Redesigning a nanobody against a Bacillota plasmid stabilization protein

The target was a plasmid stabilization protein from Bacillota: MKMEYEIIFSPRARKDFKKIDRETKTKVKEALKGILAVPPKGDIKKLKGFQGRFRLRVGYWRILYSLDRKIGELIVLEILPRKDAYK

The starting nanobody, numbered sequentially along its chain, was: QVKLQQSGGGLVQPGGSLRLSCAASESIEYIKAVGWYRQAPGNQRELVATIRSNGRTNYADSVKGRFTISRDNAKNTVYLQMNNLEPGDTAVYYCNLQLRPNLFSVTDYWGQGTQVTVSS

Backbone model:
């Protein structure tokens, strides 16, 4: 069965995406397409404690996302720099 | 908060055409859906057309073949091209934008509405 997901940005992810430069935006879009490949491509890690939540690494950036197989949606929740950038 | 600014309505004769526009204050790329609804006096608001993040469209049976929804991500604008208009198309048309804050909820934003009147 082919996994077809619609990629959707949360309001937070939309704000995050707006702030990044054009080159990084392109890399993020390409990386997100990679998640939809069969098999999925990219530096993907399943997050502990949250069912259906994942982290995709794109250079110095992390993309947090959730999957719902029943409705076929991939929701990008946040686009973050390195962890220490927030403290 | 997304703001939606509508334009393009008016008075037209049967068989005529109009193009409605809805400009969003933020990017419409990767949103859940954008769409058009309409409400005539004394009626419930009804779906006219939607376009999803992957480009899939859906139309009410009453408008299939006559109306076309489209969008321009560079301008953050969604359009409804309405051809072969009939008096039954007379209504206030509302654009709608659906967001997904998380897996479990959908948030709707509505434009201010624009009047379309089809009259001889």
């Amino acid at each position: 069965m082919k996994m077809e997901y619609e990629i959707i940005f949360s309001p937070r992810a939309r704000k995050d995406f707006k702030k990044i430069d054009r080159e990084t935006k392109t890399k993020v879009k390409e990386a997100l397409k990679g998640i939809l490949a069969v098999p999925p491509k990219g530096d993907i890690k399943k997050l502990k404690g949250f069912q259906g939540r994942f982290r995709l690494r794109v250079g110095y950036w992390r993309i947090l996302y959730s999957l719902d197989r029943k409705i076929g949606e991939l929701i990008v929740l946040e686009i973050l720099p390195r962890k220490d950038a927030y403290k | 908060q997304v703001k939606l600014q509508q334009s393009g309505g008016g008075l037209v004769q049967p068989g005529g055409s109009l193009r409605l526009s809805c400009a969003a204050s933020e990017s419409i790329e990767y949103i859940k859906a954008v769409g058009w609804y309409r409400q005539a006096p004394g009626n419930q608001r009804e779906l006219v057309a939607t376009i999803r993040s992957n480009g899939r469209t859906n139309y009410a049976d009453s408008v299939k073949g006559r109306f076309t929804i489209s969008r321009d991500n560079a301008k953050n604008t969604v359009y409804l091209q309405m051809n072969n208009l009939e008096p039954g198309d007379t209504a206030v048309y509302y654009c709608n934008l659906q967001l997904r804050p998380n897996l479990f909820s959908v948030t709707d934003y509505w434009g201010q509405g624009t009047q379309v009147t089809v009259s001889s």

Nothing here was measured; every structure and every effect on binding is a prediction.

The first round made the substitution N54→S in the nanobody's CDR2, where the asparagine lay against target E6 and hydrogen-bonded to it. The predicted effect on affinity was beneficial, and the variant became the parent, the best design so far. The serine bonded to E6 through both backbone and side chain, and its neighbor S53 gained a backbone bond to E6. The shorter side chain probably let the loop settle closer.

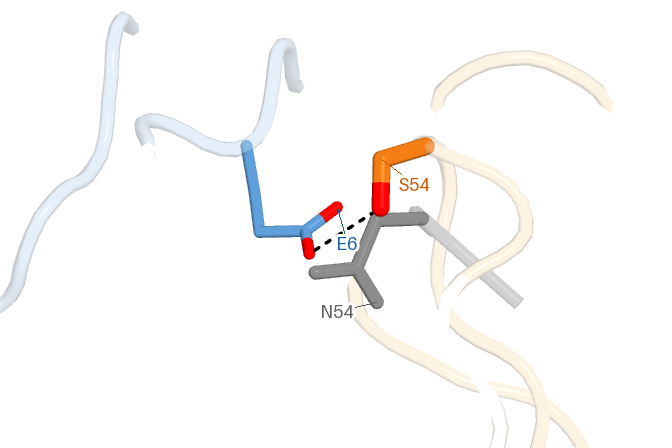
N54→S beside target E6, with the old side chain gray, the new one orange and the target blue. Dashes in these pictures mark polar contacts in a single prediction; some don't hold up in repeat predictions, and the text doesn't count them.

Next came Y30→H in CDR1. The tyrosine rested on target I7, I8, F9 and K29 and paired its backbone with that of F9. The modelled grip loosened greatly, so Y30 stayed. The variant could not be placed reliably, perhaps because a smaller, more polar ring covers this greasy strand poorly.

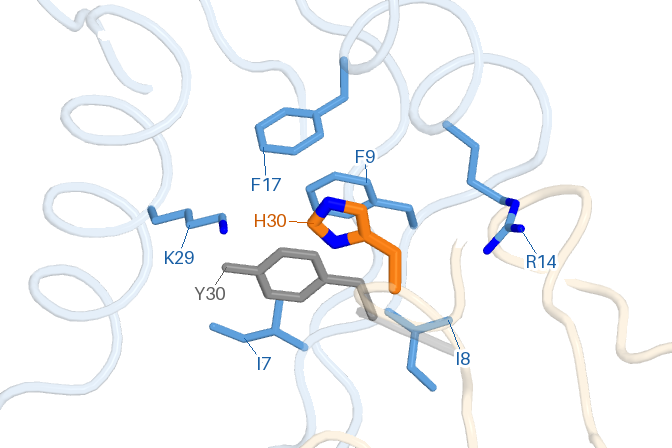
Y30→H overlaid on the parent's pose, near target I7, I8, F9 and K29.

Round three tried L103→F in CDR3, where the leucine leaned on target I75. Predicted binding was badly impaired, and the substitution was dropped. The phenylalanine only grazed target S66 and I75, suggesting that a rigid ring could not nestle where the leucine had.

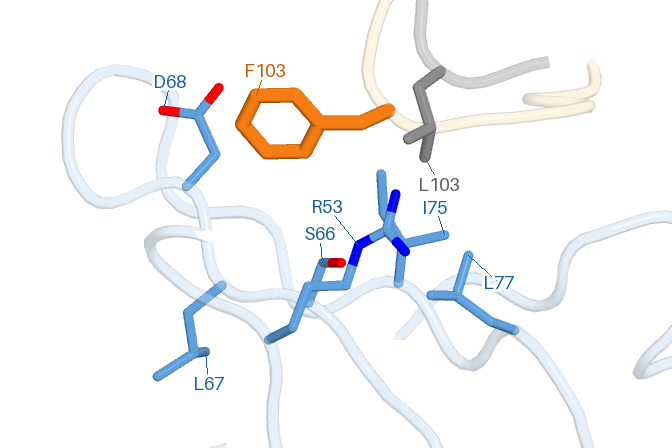
L103→F near target S66, D68 and I75.

R52→I replaced a CDR2 arginine that lay along target E6. It was likely very detrimental relative to the parent and was discarded. No dependable binding pose emerged. Isoleucine lacks the reach and positive charge that presumably suited the glutamate.

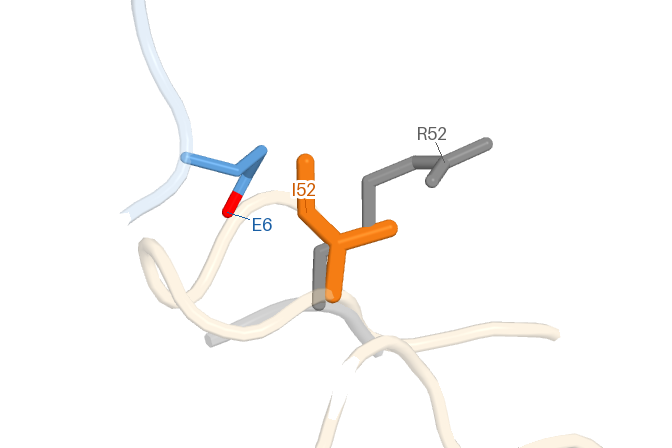
R52→I overlaid on the parent's pose, beside target E6.

Round five combined S54→N + L99→Q. The serine was hydrogen-bonded to target E6, while the CDR3 leucine brushed target R14. The pair decreased computed affinity, and neither was kept. N54 merely rested on E6, S53 lost its backbone bond to that residue, and Q99 skimmed target P11 and R14. Undoing the first round could account for the decline, leaving the glutamine's role unclear.

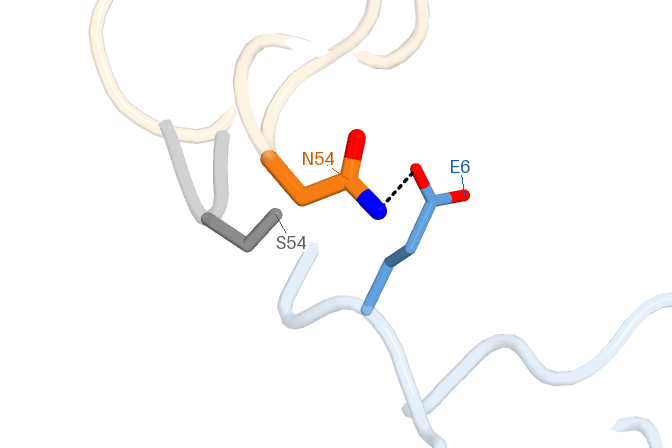
S54→N beside target E6.

L99→N then changed that leucine alone, at its light contact with target R14. The variant seemed, in the model, to bind far less strongly, and the parent stood. With no trustworthy pose, the contacts offered no explanation.

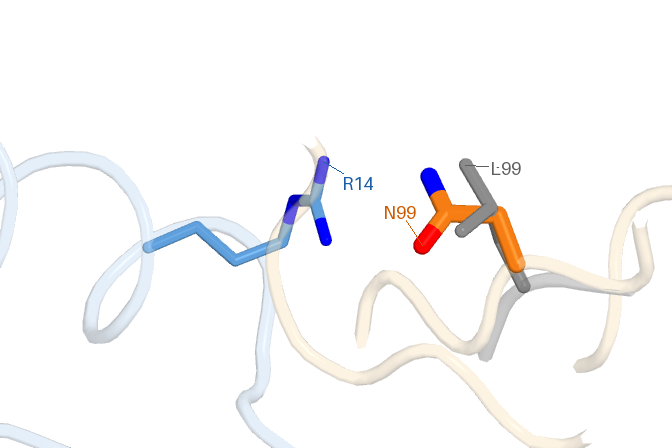
L99→N overlaid on the parent's pose, near target R14.

L99→W put a large ring at the same spot by target R14. No effect on affinity was expected, and the leucine remained. The tryptophan lay against target P11 and R14. Binder Y30 gained a backbone hydrogen bond to R14, while binder E26 switched its salt bridge from R14 to target K18. There was evidently room for bulk, but the gains and losses may have cancelled.

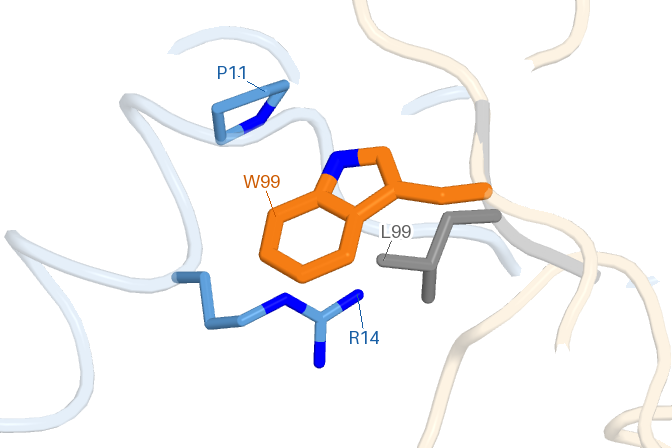
L99→W beside target P11 and R14.

Round eight made R100→K in CDR3. The arginine lay across target I8 and I75 and formed a salt bridge with E73. The predicted grip tightened, making this the new parent. Lysine kept those contacts and also nestled against E73. Its slimmer tip may have fitted better while its carbon chain still covered the isoleucines.

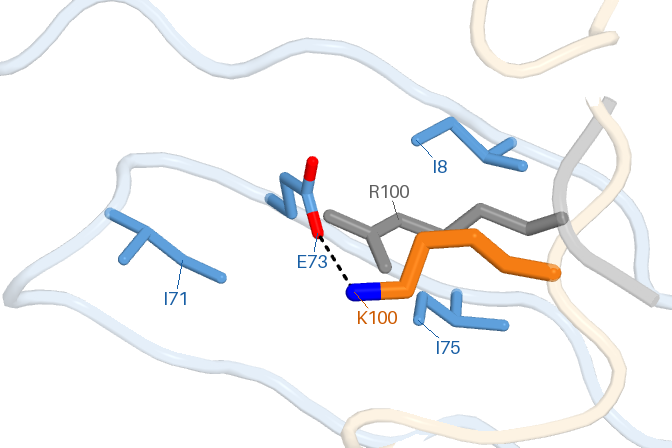
R100→K among target I8, I71, E73 and I75.

E29→S + Y30→M altered adjacent CDR1 residues. The glutamate had a salt bridge to target K29 and a backbone bond to R14, and the tyrosine covered target I7 through F9 and K29. Modelled binding was severely impaired, and both were dropped. The complex had no reliable arrangement. Losing the ring would fit round two, but the lost charge could also have mattered.

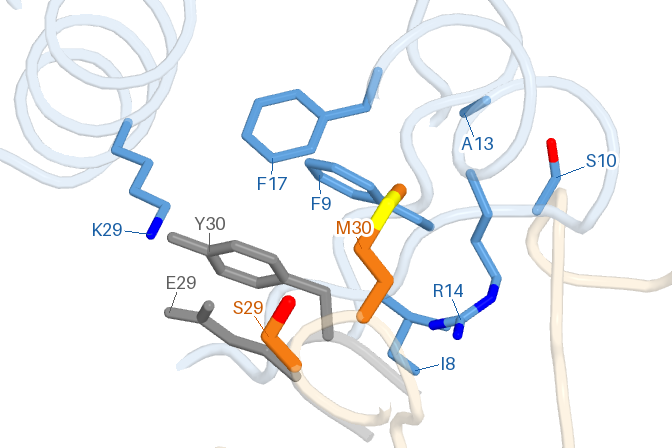
E29→S + Y30→M overlaid on the parent's pose, near target I8, F9, R14 and K29.

Round ten paired I31→V + L99→D. The CDR1 isoleucine lightly touched target I8 and R14, and the leucine now sat against target P11. The pair was likely beneficial for binding, and both entered the parent. V31 kept the same faint contacts, while D99 stayed on P11 and added a salt bridge to R14. Binder E26 settled against R14 too, as S27 and E29 lost their backbone bonds to it. The new charge pairing is a plausible cause, especially since neutral asparagine fared so poorly at 99, but neither substitution was tested alone.

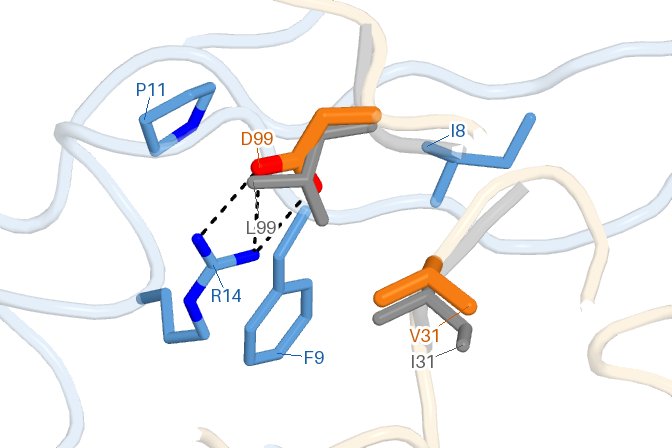
I31→V + L99→D near target I8, F9, P11 and R14.

L103→I rebranched a side chain that by now touched target S66, D68 and I75. It left predicted affinity essentially unaltered and was not adopted. Isoleucine held on to I75 alone, hinting that this hydrophobic contact was the one that mattered.

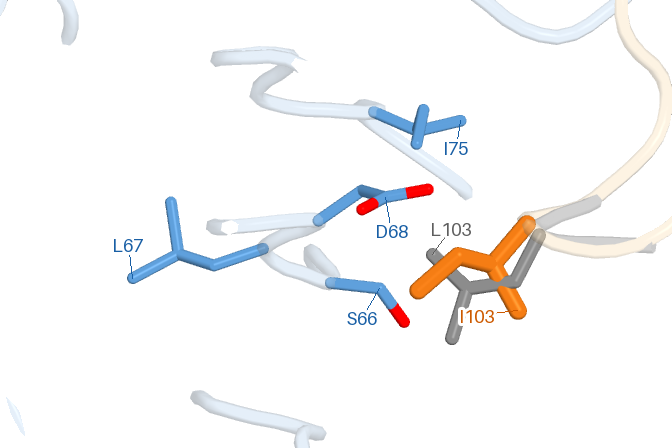
L103→I near target S66, L67, D68 and I75.

D108→S removed a CDR3 charge that had no lasting contact with the target. The variant was predicted to bind about as strongly as the parent, which stayed unchanged. The serine made no stable contact either, so the position probably lay outside the interface.

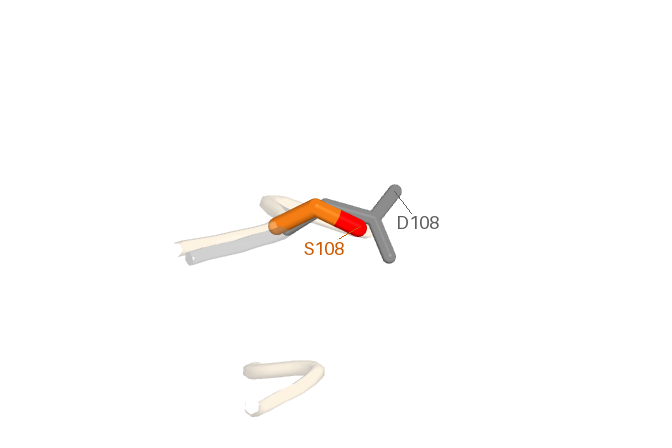
D108→S, with no target residue close enough to draw.

S27→Y enlarged a CDR1 serine that just reached target R14. The computed effect on affinity was detrimental, and the serine was retained. The tyrosine spread over R14, F17 and K18 on a target helix. These contacts did not explain the decline, but they showed that touching more of the target need not help.

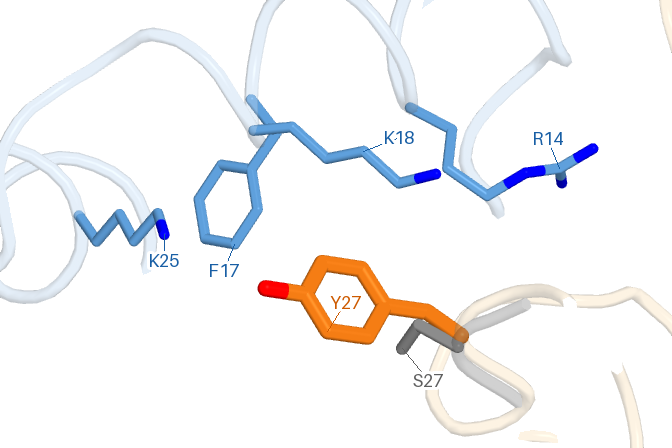
S27→Y near target R14, F17, K18 and K25.

Round fourteen tried N102→S + L103→I in CDR3. The asparagine skimmed target I75 and L77, and the leucine met S66, D68 and I75. The modelled grip stayed much as it was, and the parent was kept. S102 lost steady contact, and I103 again touched only I75. Since L103→I alone had been neutral, the asparagine probably contributed little.

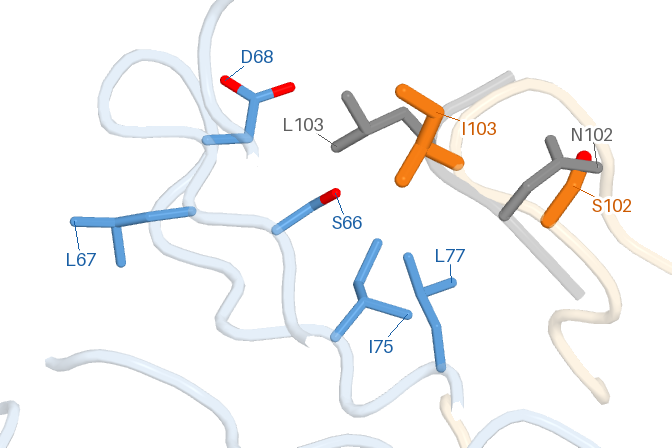
N102→S + L103→I near target S66, D68, I75 and L77.

R56→I replaced a CDR2 arginine that formed a salt bridge with target E6. Predicted binding was preserved, and the arginine stayed. Isoleucine only brushed target E4 and E6. The bridge was apparently dispensable, perhaps because binder R52, S53 and S54 already engaged E6.

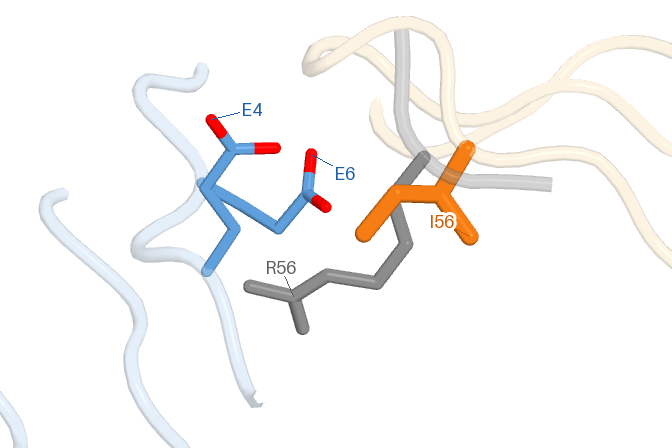
R56→I near target E4 and E6.

E29→S + L103→F changed the glutamate paired with target K29 and the leucine on target S66, D68 and I75. Together they were likely detrimental to binding, and neither was carried forward. S29 made no lasting contact, and F103 rested only on D68. Binder Y30 also slipped off K29, and K100 no longer lay against target E73. Phenylalanine had already fared badly alone, so the cost of losing the salt bridge remained uncertain.

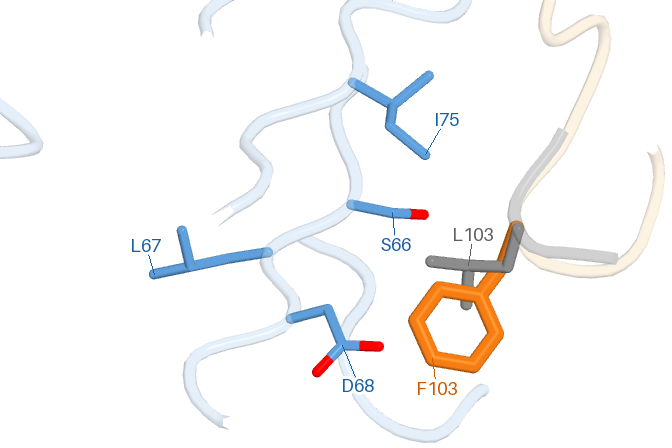
L103→F near target S66, L67, D68 and I75.

S53→F replaced a CDR2 serine that hydrogen-bonded to target E6 and to the backbone of I7. The change decreased predicted affinity and was set aside. The ring lay against E6 and I7, but only the backbone bond to E6 survived. Binder E26, Y30 and K100 also lost their snug fits with target R14, I8 and E73, respectively. Losing the hydroxyl and adding bulk may have shifted the whole nanobody.

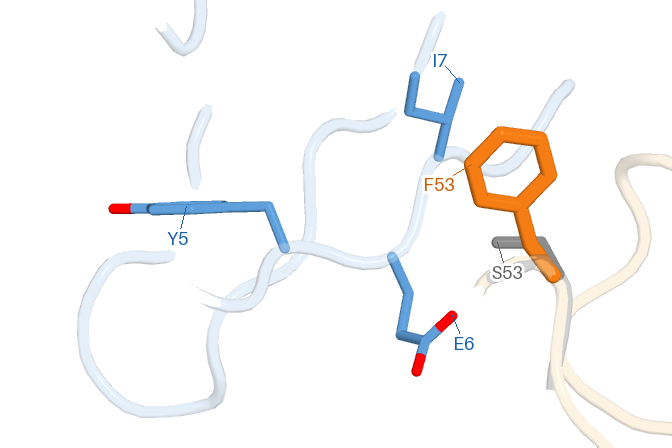
S53→F beside target Y5, E6 and I7.

The best design overall came from round ten and carried I31→V + N54→S + L99→D + R100→K. It was predicted to bind far better than the start, with a confidently modelled interface.

Its sequence was: QVKLQQSGGGLVQPGGSLRLSCAASESIEYVKAVGWYRQAPGNQRELVATIRSSGRTNYADSVKGRFTISRDNAKNTVYLQMNNLEPGDTAVYYCNLQDKPNLFSVTDYWGQGTQVTVSS

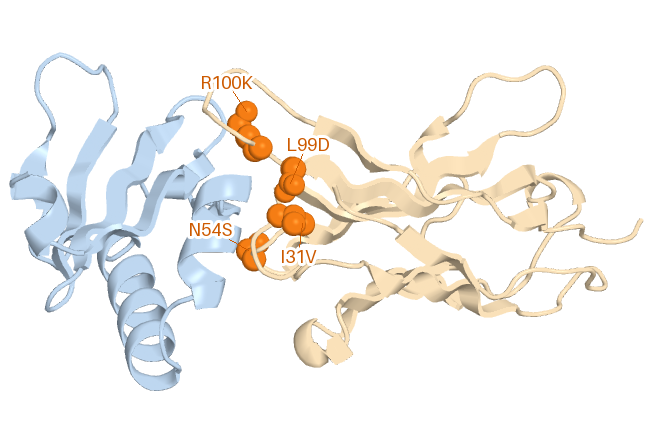
The final complex, with the target pale blue, the nanobody pale orange and the side chains that differ from the start as orange spheres.

The predictions favored a binder that grips the target strand from E6 to F9. That meant tyrosine at binder position 30 over the hydrophobic residues, arginine at 52 against E6, and small hydrogen-bonding serines at 53 and 54. Around target I8, E73 and I75, they favored lysine at 100 and leucine or isoleucine at 103, with binder K32 also pairing with E73. Acidic residues at 26, 29 and 99 met the target's R14 and K29, although their individual value was not isolated. Binder positions 56, 102 and 108 tolerated the changes tried. The predictions argued against replacing Y30 or R52, putting asparagine at 99, or introducing aromatic rings at 27, 53 or 103.